# Designing a nanobody against a bacterial glycosyltransferase: a residue-by-residue notebook

The target is a PssE/Cps14G family glycosyltransferase from Bacillaceae, an enzyme family that helps build bacterial polysaccharides. The binder is a nanobody, a single antibody domain that reaches its target mainly through three loops, CDR1, CDR2 and CDR3. Both chains are numbered sequentially along the sequences shown.

Target sequence: MIFVTVGTQKFPFDRLFIELDRLIGEGLLKEEVIAQIGYTKYQPKNFSTSQFLTEDEVEKYMNSSKIVITHAGTSSIINCMKKKKKTVVIPRLSKFNEHIDDHQIEIATLFKEKNAVELVENIEDLQKKIQECESKEYNFLTFDNQLLLASIRDYITGN

Starting nanobody sequence: QVQLVESGGGLVQAGDSLTLSCAASGRTSDVFVMGWFRQHPGKEREFVASILVIGGGTYYADSVKGRFTISRDDVKNMVYLQMNSLKPEDTAVYYCAAARSDDNPDIVGDYNYWGQGTQVTVSS

The predicted pose of the binder on its target:
């Protein structure tokens, strides 16, 4: 099972769910998908969706998943790392009206560079990145928020 | 649980500057946003400023842009609000807040932990 969760930002994320629905509908992805889609306007036809999930439901689906597909919210990525879940990350982009700014690219890039996640920059690579994620080994970072904060701040600011 | 303690409020004159401080303690490892909200008499709490714990991105209400600056000290686990060019309309109780999600850093309902508030009064 693949669990998809995209946060609660009041912006659509149609780009992800259109491609995911295509992959399943065309038989290119055969795993069961359960998705929390937030404010996404596109309605997938080929898998189960919910607009929002409780924290307990998210925990349950994460625990039963082999791969998590998510946006580049920092809390989302770190929660996946704490559960040692292989994670495919698609950053929300302002040019697609998915977020107010492009901060998620910076965060996603940082976690990719630490070998913590699989990063999808172009949505047409989604299938390939899911397949690679199944066979790759990842560095599930041990988190103290204070140590992680210092590392990321130094990276972004050049310190 | 996370505890938040504000300090630095007081009575000032229009045009003055004031710095608010917020000390965070407890289980802060799950906090990804810290922010300031304010409540004018008889009104609901409104967003003032917030800072992402990771990446350091900042957000401001339009009414305070250019006058207020939010900053954070990682080592001391402190958040500061520098308030410059204060106006009588800035008079409010100011609340420090913290959130477990960085999805909506300007939305009051996304914040999980709240301080007791500190009064700021700006006289004309």
């Amino acid at each position: 099972m693949i669990f998809v969760t995209v946060g609660t930002q009041k912006f659509p994320f149609d780009r992800l769910f259109i491609e995911l629905d295509r992959l399943i509908g065309e038989g290119l992805l055969k795993e069961e998908v359960i998705a929390q889609i937030g404010y996404t306007k596109y309605q997938p036809k080929n898998f189960s969706t919910s607009q929002f999930l409780t924290e307990d439901e998210v925990e349950k689906y994460m625990n039963s998943s082999k791969i998590v597909i998510t946006h580049a919210g920092t809390s989302s990525i770190i929660n996946c790392m704490k559960k040692k879940k292989k994670t495919v990350v698609i950053p929300r982009l302002s040019k697609f009206n998915e977020h107010i700014d492009d901060h998620q690219i910076e965060i996603a890039t940082l976690f990719k560079e630490k070998n913590a996640v699989e990063l999808v920059e172009n949505i047409e690579d989604l299938q390939k990145k899911i397949q690679e994620c199944e066979s790759k080994e990842y560095n599930f970072l041990t988190f103290d928020n204070q140590l992680l904060l210092a590392s990321i701040r130094d990276y972004i600011t050049g310190n | 649980q996370v505890q938040l303690v504000e300090s630095g409020g007081g009575l000032v004159q229009a045009g003055d500057s004031l710095t608010l401080s917020c000390a965070a303690s407890g289980r802060t490892s799950d906090v990804f946003v810290m922010g300031w909200f304010r409540q004018h008499p008889g009104k609901e709490r409104e967003f003032v400023a917030s800072i992402l714990v990771i990446g350091g991105g900042t957000y401001y209400a339009d009414s305070v842009k250019g006058r207020f600056t939010i900053s954070r000290d990682d080592v001391k686990n402190m958040v500061y609000l520098q308030m410059n060019s204060l106006k009588p309309e800035d008079t409010a109780v100011y609340y420090c807040a913290a959130a477990r999600s960085d999805d909506n850093p300007d939305i009051v309902g996304d914040y999980n932990y709240w301080g007791q508030g500190t009064q700021v009064t700006v006289s004309s």

The site poses a mixed chemical problem. One side is a helical surface with greasy residues, Ile78, Leu149 and Ile152, interrupted by the positive charge of Arg153. The other side is polar loop: Thr8, Gln9 and Lys10, then Gly73 leading into Thr74 and Ser75, with His99, Ile100, Asp101 and His103 nearby. A binder has to cover grease in one place and satisfy polar groups in another.

In the starting model, Phe32 of CDR1 and Val53 and Ile54 of CDR2 cover the greasy side. Asp102, Asp103 and Asn104 of CDR3 hydrogen-bond to the polar loops. Structures and outcomes alike are computed, so real binding could differ from everything described here.

Each design below starts from the parent, meaning the best design so far.

## Design 1: p.Val53Trp/Ile107Glu

The p.Val53Trp/Ile107Glu variant is built from the starting nanobody. Toward the target, it is predicted to be the stronger binder, and it becomes the parent.

Position 53 is in CDR2, where valine lies against target Leu149; tryptophan keeps that contact with a larger surface. Position 107 is in CDR3, where isoleucine has no lasting contact and glutamate comes just within reach of target Lys10. Elsewhere, binder Tyr59 gains a hydrogen bond to His103, while Ile54 loses its packing on Leu149. Opposite charges at Glu107 and Lys10 may help, but the two mutations arrive together and neither can be credited alone.

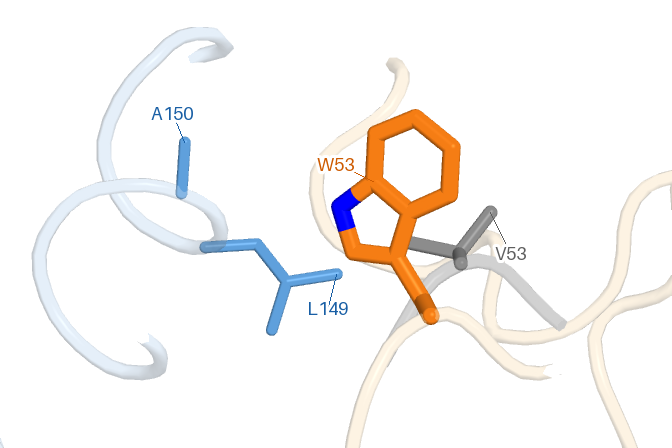
Close-up of p.Val53Trp beside target Leu149 and Ala150, with the old side chain in gray, the new one in orange and target residues in blue. Only one of the repeated predictions is pictured each time, with dashes for its possible hydrogen bonds; the text goes by what most predictions agree on, which may be fewer bonds.

## Design 2: p.Asp30Asn/Gly55Asn/Arg100Ser

With p.Asp30Asn/Gly55Asn/Arg100Ser, the binder is predicted to rank alongside the parent, which stays in place.

Asp30 in CDR1 only grazes target Lys82, and asparagine does the same. In CDR2, Gly55 has no side chain to offer, whereas Asn55 hydrogen-bonds to Glu106. In CDR3, Arg100 gives up a salt bridge with Glu55, and Ser100 merely touches Ser75. The binder also shifts, and Asp102 loses its hydrogen bonds to Ser75. Gains and losses may roughly cancel, which would suggest that the Arg100 salt bridge is not indispensable.

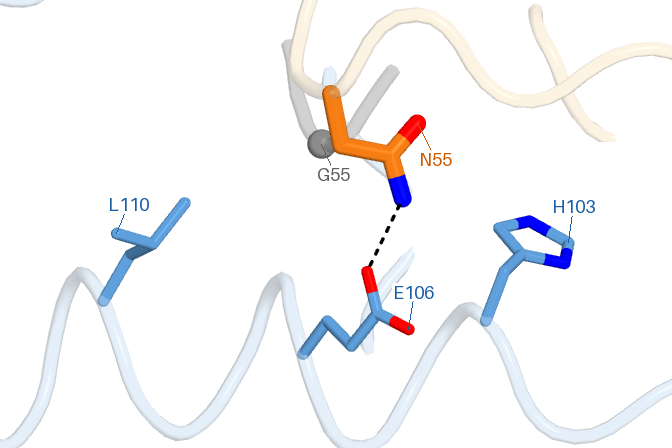
Close-up of p.Gly55Asn with target His103, Glu106 and Leu110.

## Design 3: p.Val31Phe/Phe32Ile/Leu52Tyr

If p.Val31Phe/Phe32Ile/Leu52Tyr is applied to the parent, binding is predicted to go up. This design is carried forward.

In CDR1, residue 31 lightly touches Leu149 both as valine and as phenylalanine. Next to it, Phe32 packs on Ser75 and Ile78, while Ile32 packs on Thr74 instead. In CDR2, Leu52 rests on His103; Tyr52 keeps that contact, adds packing on Asp101 and hydrogen-bonds to it. The binder shifts, so that Asn104 reaches the backbone of Lys10 and Pro105 packs on Ile100, while Arg100 loses its salt bridge with Glu55. Tyrosine plausibly suits this spot because it has both an aromatic ring and a polar hydroxyl, though the three mutations are not separated here.

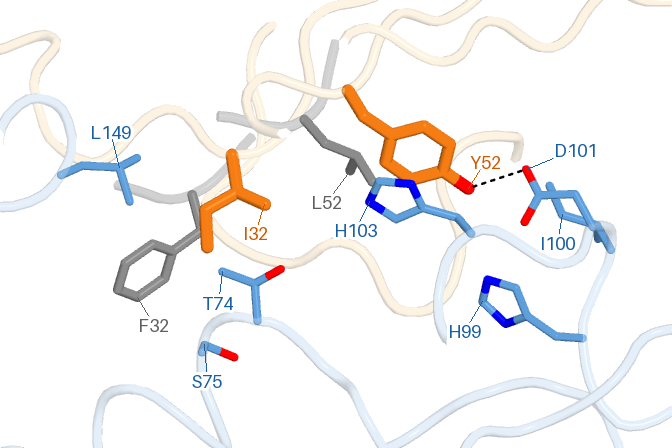
Close-up of p.Phe32Ile and p.Leu52Tyr with target Thr74, Ser75, His99, Ile100, Asp101, His103 and Leu149.

## Design 4: p.Phe31Ile/Ile32Phe/Tyr52Gly

With p.Phe31Ile/Ile32Phe/Tyr52Gly, binding is predicted to come out weaker than for the parent, which is kept.

Phe32 regains Ser75 and Ile78, and Ile31 loses the light touch on Leu149. Gly52 has no side chain, so the contacts with Asp101 and His103 vanish. As the binder shifts, salt bridges return from Asp30 to Lys82 and from Arg100 to Glu55, yet the predicted ranking still falls. The loss of tyrosine is a likely contributor, though not an isolated one.

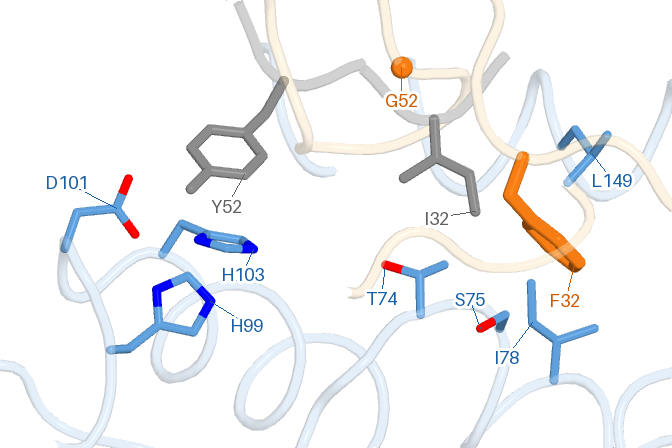
Close-up of p.Ile32Phe and p.Tyr52Gly with target Thr74, Ser75, Ile78, His99, Asp101, His103 and Leu149.

## Design 5: p.Asp102Asn/Asp110Lys

The p.Asp102Asn/Asp110Lys variant may well bind the target far less tightly than the parent, according to the prediction. The parent is unchanged.

In the parent, Asp102 of CDR3 packs on Thr74 and hydrogen-bonds to both its side chain and its backbone. Asp110, also in CDR3, only brushes Thr8. For the variant, the model finds no dependable placement on the target, so there are no new contacts to interpret. Asparagine is nearly the size of aspartate but uncharged, so the missing negative charge may matter; the charge reversal at 110 remains a possible cause too.

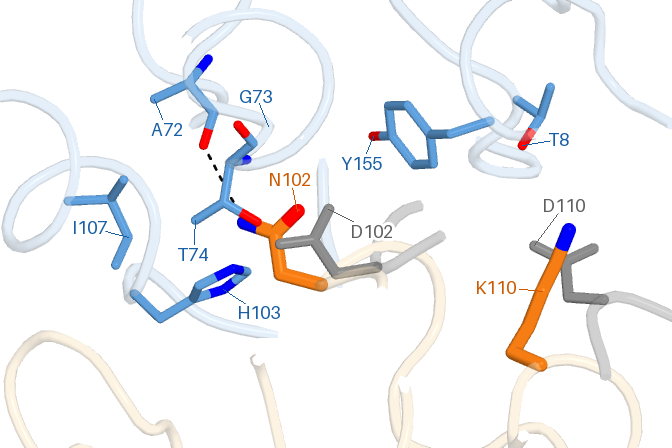
Close-up of p.Asp102Asn and p.Asp110Lys with target Thr8, Ala72, Gly73, Thr74, His103, Ile107 and Tyr155.

## Design 6: p.Ile32Phe/Tyr52Ile/Trp53Val

The p.Ile32Phe/Tyr52Ile/Trp53Val variant is built from the parent. Toward the target, it is predicted to be the weaker binder, and it is not carried forward.

Phe32 now covers Thr74, Ser75 and Ile78, more than isoleucine does. Ile52, however, only skims His103 and loses Asp101, while Val53 drops the packing that Trp53 has on Leu149 and Arg153. The binder shifts, and Asn104 and Pro105 lose their contacts with Lys10 and Ile100. Isoleucine is greasy but cannot hydrogen-bond through its side chain, a plausible handicap beside Asp101.

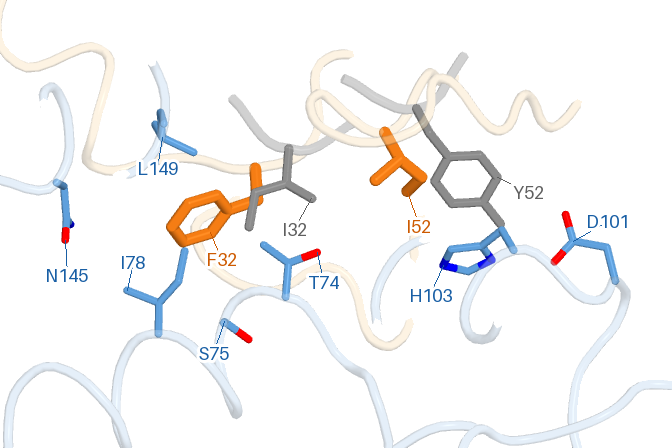
Close-up of p.Ile32Phe and p.Tyr52Ile with target Thr74, Ser75, Ile78, Asp101, His103, Asn145 and Leu149.

## Design 7: p.Asp30Glu/Asp102Lys

With p.Asp30Glu/Asp102Lys, the binder is predicted to rank far below the parent, which remains.

Asp30 has no lasting target contact in the parent, and glutamate keeps its charge. Asp102 holds Thr74, and lysine puts a longer, positively charged chain there. No reliable placement emerges for the variant. The charge reversal at 102 looks the more disruptive change, but that is an inference from the parent's contacts.

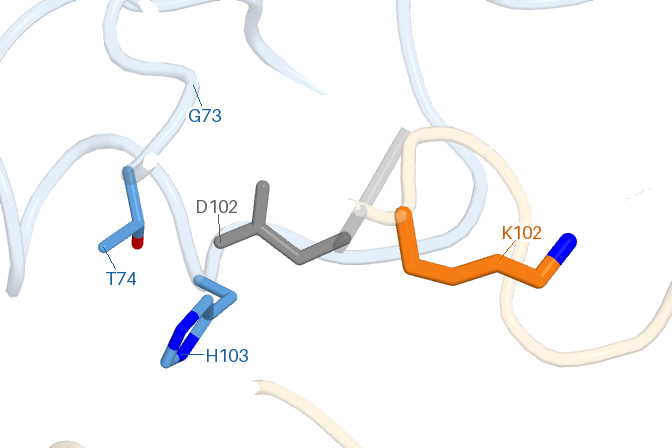
Close-up of p.Asp102Lys, with the variant laid onto the earlier design's pose, near target Gly73, Thr74 and His103.

## Design 8: p.Tyr52Asn/Asp103Asn

If p.Tyr52Asn/Asp103Asn is applied to the parent, binding is predicted to go down sharply. The parent stays.

Tyr52 serves Asp101 and His103. Asp103 in CDR3 serves another loop, hydrogen-bonding to the side chains of Thr8 and Gln9 and to the backbone of Thr8. The model cannot place the variant with any assurance. Asn52 lacks an aromatic ring and Asn103 lacks a charge; either loss could contribute, and this design cannot tell them apart.

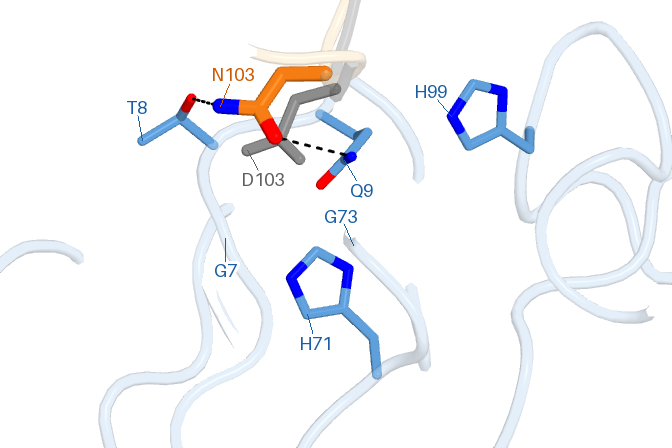
Close-up of p.Asp103Asn with target Gly7, Thr8, Gln9, His71, Gly73 and His99.

## Design 9: p.Ile54Tyr/Asp106Tyr

With p.Ile54Tyr/Asp106Tyr, binding is predicted to come out much weaker than for the parent, which is retained.

In CDR2, Ile54 packs on Ile107, whereas Tyr54 moves onto Ile152 and Arg153. In CDR3, Asp106 forms a salt bridge with Lys10 and packs on Ile100; Tyr106 keeps only the packing. Losing a negative charge opposite lysine is a reasonable suspect, although the change at 54 is not ruled out.

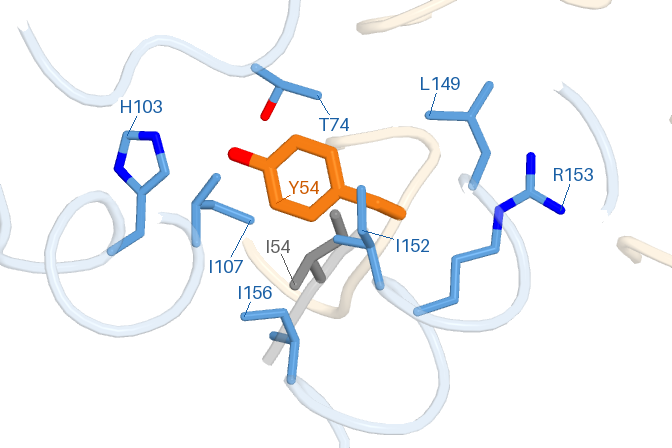
Close-up of p.Ile54Tyr with target Thr74, His103, Ile107, Leu149, Ile152, Arg153 and Ile156.

## Design 10: p.Tyr52Asp/Arg100Glu

The p.Tyr52Asp/Arg100Glu variant may well bind the target less tightly than the parent, by prediction, so the parent holds.

Residue 100 only touches Ser75, whether arginine or glutamate. Asp52 keeps just a faint contact with His103 and Ile107, losing the tyrosine's hold on Asp101. Asp102 regains a hydrogen bond to the backbone of Ser75, but Asn104 and Pro105 lose their contacts with Lys10 and Ile100. An aspartate facing target Asp101 would place like charges near each other, which may explain part of the drop.

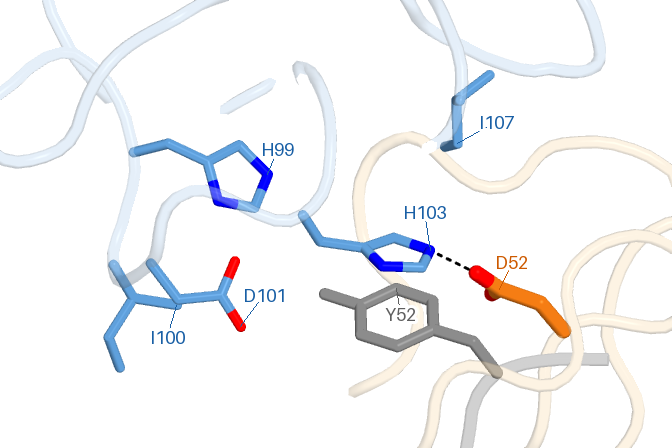
Close-up of p.Tyr52Asp with target His99, Ile100, Asp101, His103 and Ile107.

## Design 11: p.Asp30Asn/Tyr59Thr/Asp103Asn

The p.Asp30Asn/Tyr59Thr/Asp103Asn variant is built from the parent. Toward the target, it is predicted to be by far the weaker binder, and the parent is kept.

The contacts look deceptively healthy. Asn30 lightly touches Leu149, and Thr59 in CDR2 still packs on Ile100 while adding a hydrogen bond to Asp101. Asn103 still hydrogen-bonds to Thr8 and Gln9, and its own backbone bonds to Gln9, but its side chain no longer reaches the backbone of Thr8. That lost bond and the lost charge may matter, yet the contacts do not fully explain so large a drop.

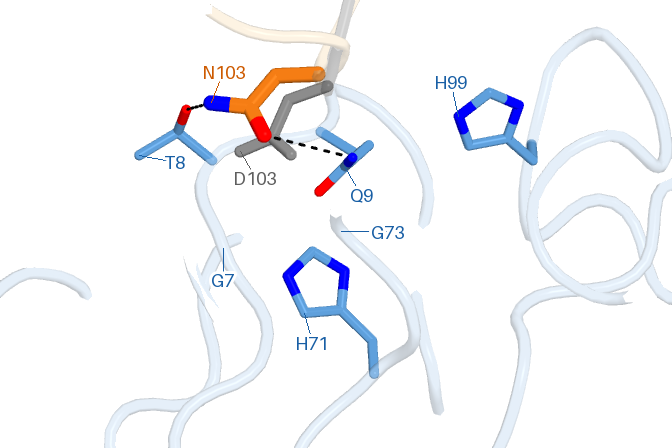
Close-up of p.Asp103Asn with target Gly7, Thr8, Gln9, His71, Gly73 and His99.

## Design 12: p.Ile32Phe/Trp53Val

With p.Ile32Phe/Trp53Val, the binder is predicted to rank above the parent, and it becomes the new parent.

Phe32 spreads over Thr74, Ser75, Ile78 and Leu149, where isoleucine packs on Thr74 alone. Val53 barely reaches Arg153, giving up the tryptophan's packing on Leu149. Tyr52, untouched, adds a hydrogen bond to His99, and Asp102 adds packing and a hydrogen bond to His103. The broad aromatic face of Phe32 may compensate for the smaller residue 53. Design 6 has these same two mutations plus p.Tyr52Ile, so the comparison isolates position 52: in this setting, the predictions favor tyrosine over isoleucine.

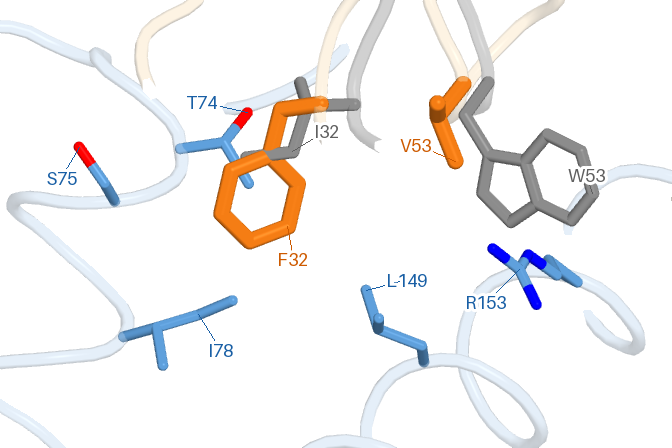
Close-up of p.Ile32Phe and p.Trp53Val with target Thr74, Ser75, Ile78, Leu149 and Arg153.

## Design 13: p.Ser29Met/Asp102Asn/Pro105Met

If p.Ser29Met/Asp102Asn/Pro105Met is applied to the parent, binding is predicted to go down by a wide margin. The parent stays.

In CDR1, Ser29 packs on Asn145 and Gln146; Met29 only grazes Asn145 and Leu149. In CDR3, Met105 still packs on Ile100, as proline does. Asn102 keeps hydrogen bonds to His103 and the Thr74 backbone, but loses the bond to the Thr74 side chain and its packing there. Asparagine can replace some of aspartate's hydrogen bonds but not its charge, a possible reason for the fall alongside the change at 29.

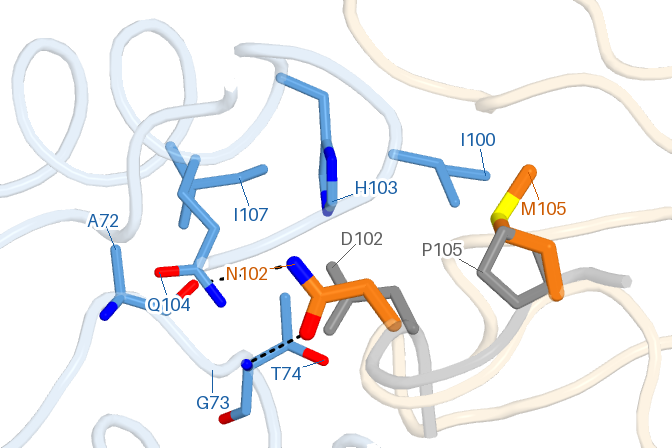
Close-up of p.Asp102Asn and p.Pro105Met with target Ala72, Gly73, Thr74, Ile100, His103, Gln104 and Ile107.

## Design 14: p.Asp102Gly/Pro105Val

With p.Asp102Gly/Pro105Val, binding is predicted to come out far weaker than for the parent, which is unchanged.

Gly102 has no side chain and loses every contact with Thr74 and His103. Val105 just touches Ile100, where proline packs firmly. Tyr52 also loses its hydrogen bond to His99. Removing all of residue 102's polar contacts is a likely main cause, though the weaker contact at 105 may add to it.

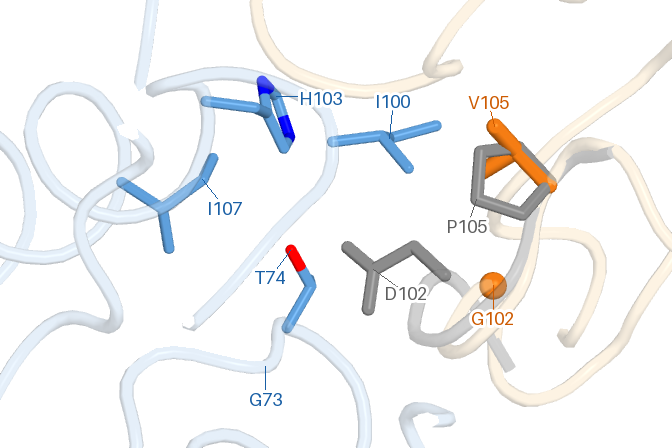
Close-up of p.Asp102Gly and p.Pro105Val with target Gly73, Thr74, Ile100, His103 and Ile107.

## Design 15: p.Tyr52Leu/Asp102Ser

The p.Tyr52Leu/Asp102Ser variant may well bind the target far less tightly than the parent, as modelled. The parent remains.

Leu52 cannot make the hydrogen bonds that Tyr52 makes to His99 and Asp101. Ser102 is polar but shorter than aspartate and uncharged. The model gives no trustworthy placement, so the new contacts stay unknown. Two well-used side chains are lost at once, and their shares cannot be divided.

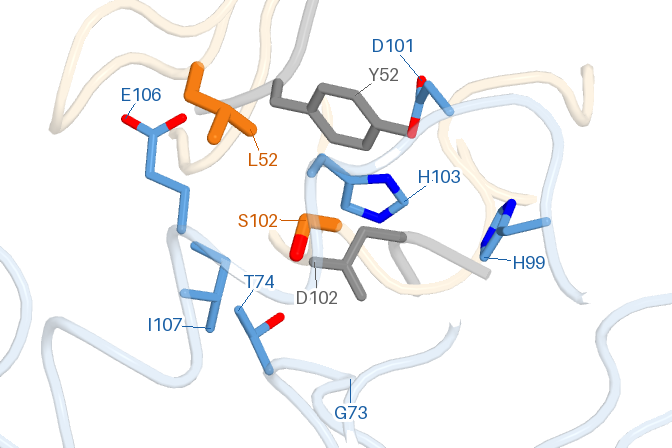
Close-up of p.Asp102Ser and p.Tyr52Leu with target Gly73, Thr74, His99, Asp101, His103, Glu106 and Ile107.

## Design 16: p.Gly55Gln/Asp102Arg

The p.Gly55Gln/Asp102Arg variant is built from the parent. Toward the target, it is predicted to be a far weaker binder, and it is not adopted.

Gly55 sits lightly against Glu106 and Ile156, and glutamine adds bulk there. Arg102 replaces a compact negative side chain with a long positive one where Asp102 holds Thr74 and His103. Again the model settles on no dependable placement. Size and charge both change at 102, a plausible source of trouble, but Gln55 may contribute.

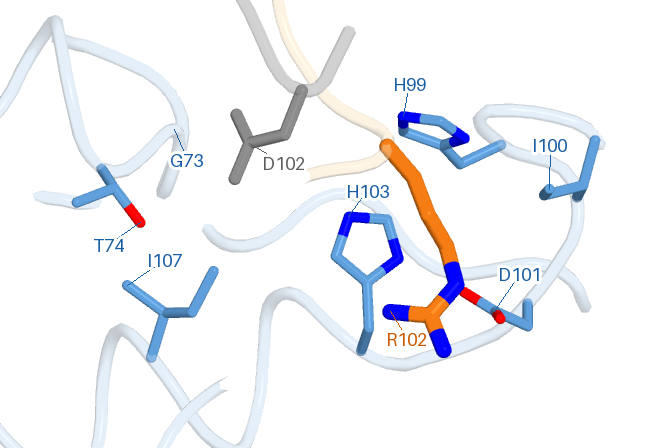
Close-up of p.Asp102Arg with target Gly73, Thr74, His99, Ile100, Asp101, His103 and Ile107.

## The best design

The design from p.Ile32Phe/Trp53Val remains the best, and it is predicted to be far better than the starting nanobody. Because positions 32 and 53 have returned to their original residues, it differs from the start only by p.Val31Phe/Leu52Tyr/Ile107Glu.

Final nanobody sequence: QVQLVESGGGLVQAGDSLTLSCAASGRTSDFFVMGWFRQHPGKEREFVASIYVIGGGTYYADSVKGRFTISRDDVKNMVYLQMNSLKPEDTAVYYCAAARSDDNPDEVGDYNYWGQGTQVTVSS

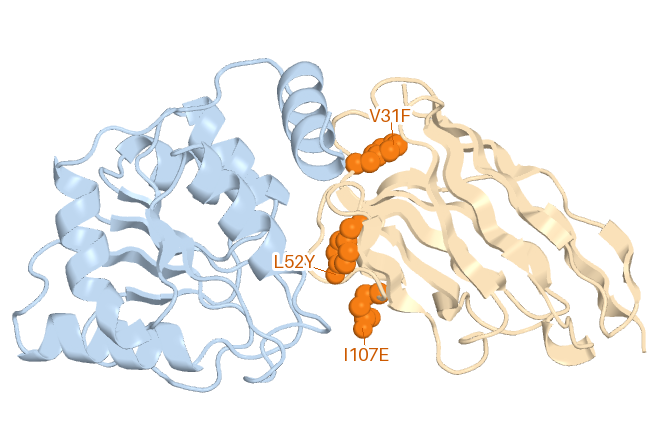
The whole final complex, with the target in pale blue, the binder in pale orange and the side chains that differ from the start as orange spheres.

## What this target wants from a binder

The predictions favor a binder that treats the site as two surfaces. On the polar loops, position 102 calls for aspartate, compact and negative, against Thr74 and His103. Asparagine, lysine, glycine, serine and arginine all appear there in designs predicted to be far worse. Each comes with another mutation, but the pattern holds across different partners. Aspartate also looks preferable at 103, beside Thr8 and Gln9; asparagine appears there in two designs, both far worse, again never alone.

Position 52 favors tyrosine, whose ring packs on Asp101 and His103 while its hydroxyl allows hydrogen bonding. Isoleucine is the cleanest comparison; glycine, asparagine, aspartate and leucine also fall short, but in company with other changes.

On the greasy side, phenylalanine at 32 covers the most surface in the best design, yet its value depends on its surroundings: isoleucine there was part of an earlier improvement. Position 53 is equally unsettled, since both tryptophan and valine appear in improved designs. Ile54 and Asp106 are worth keeping on present evidence, though they were only changed together. Glu107 and Phe31 belong to the best design, but their separate contributions are untested.

The main things to avoid are removing or reversing the charge at 102, and trading Tyr52 for a residue that is only greasy or only polar. It is also unwise to trust a surviving set of contacts too far: the asparagine at 103 kept most of its hydrogen bonds in a design still predicted to be far weaker.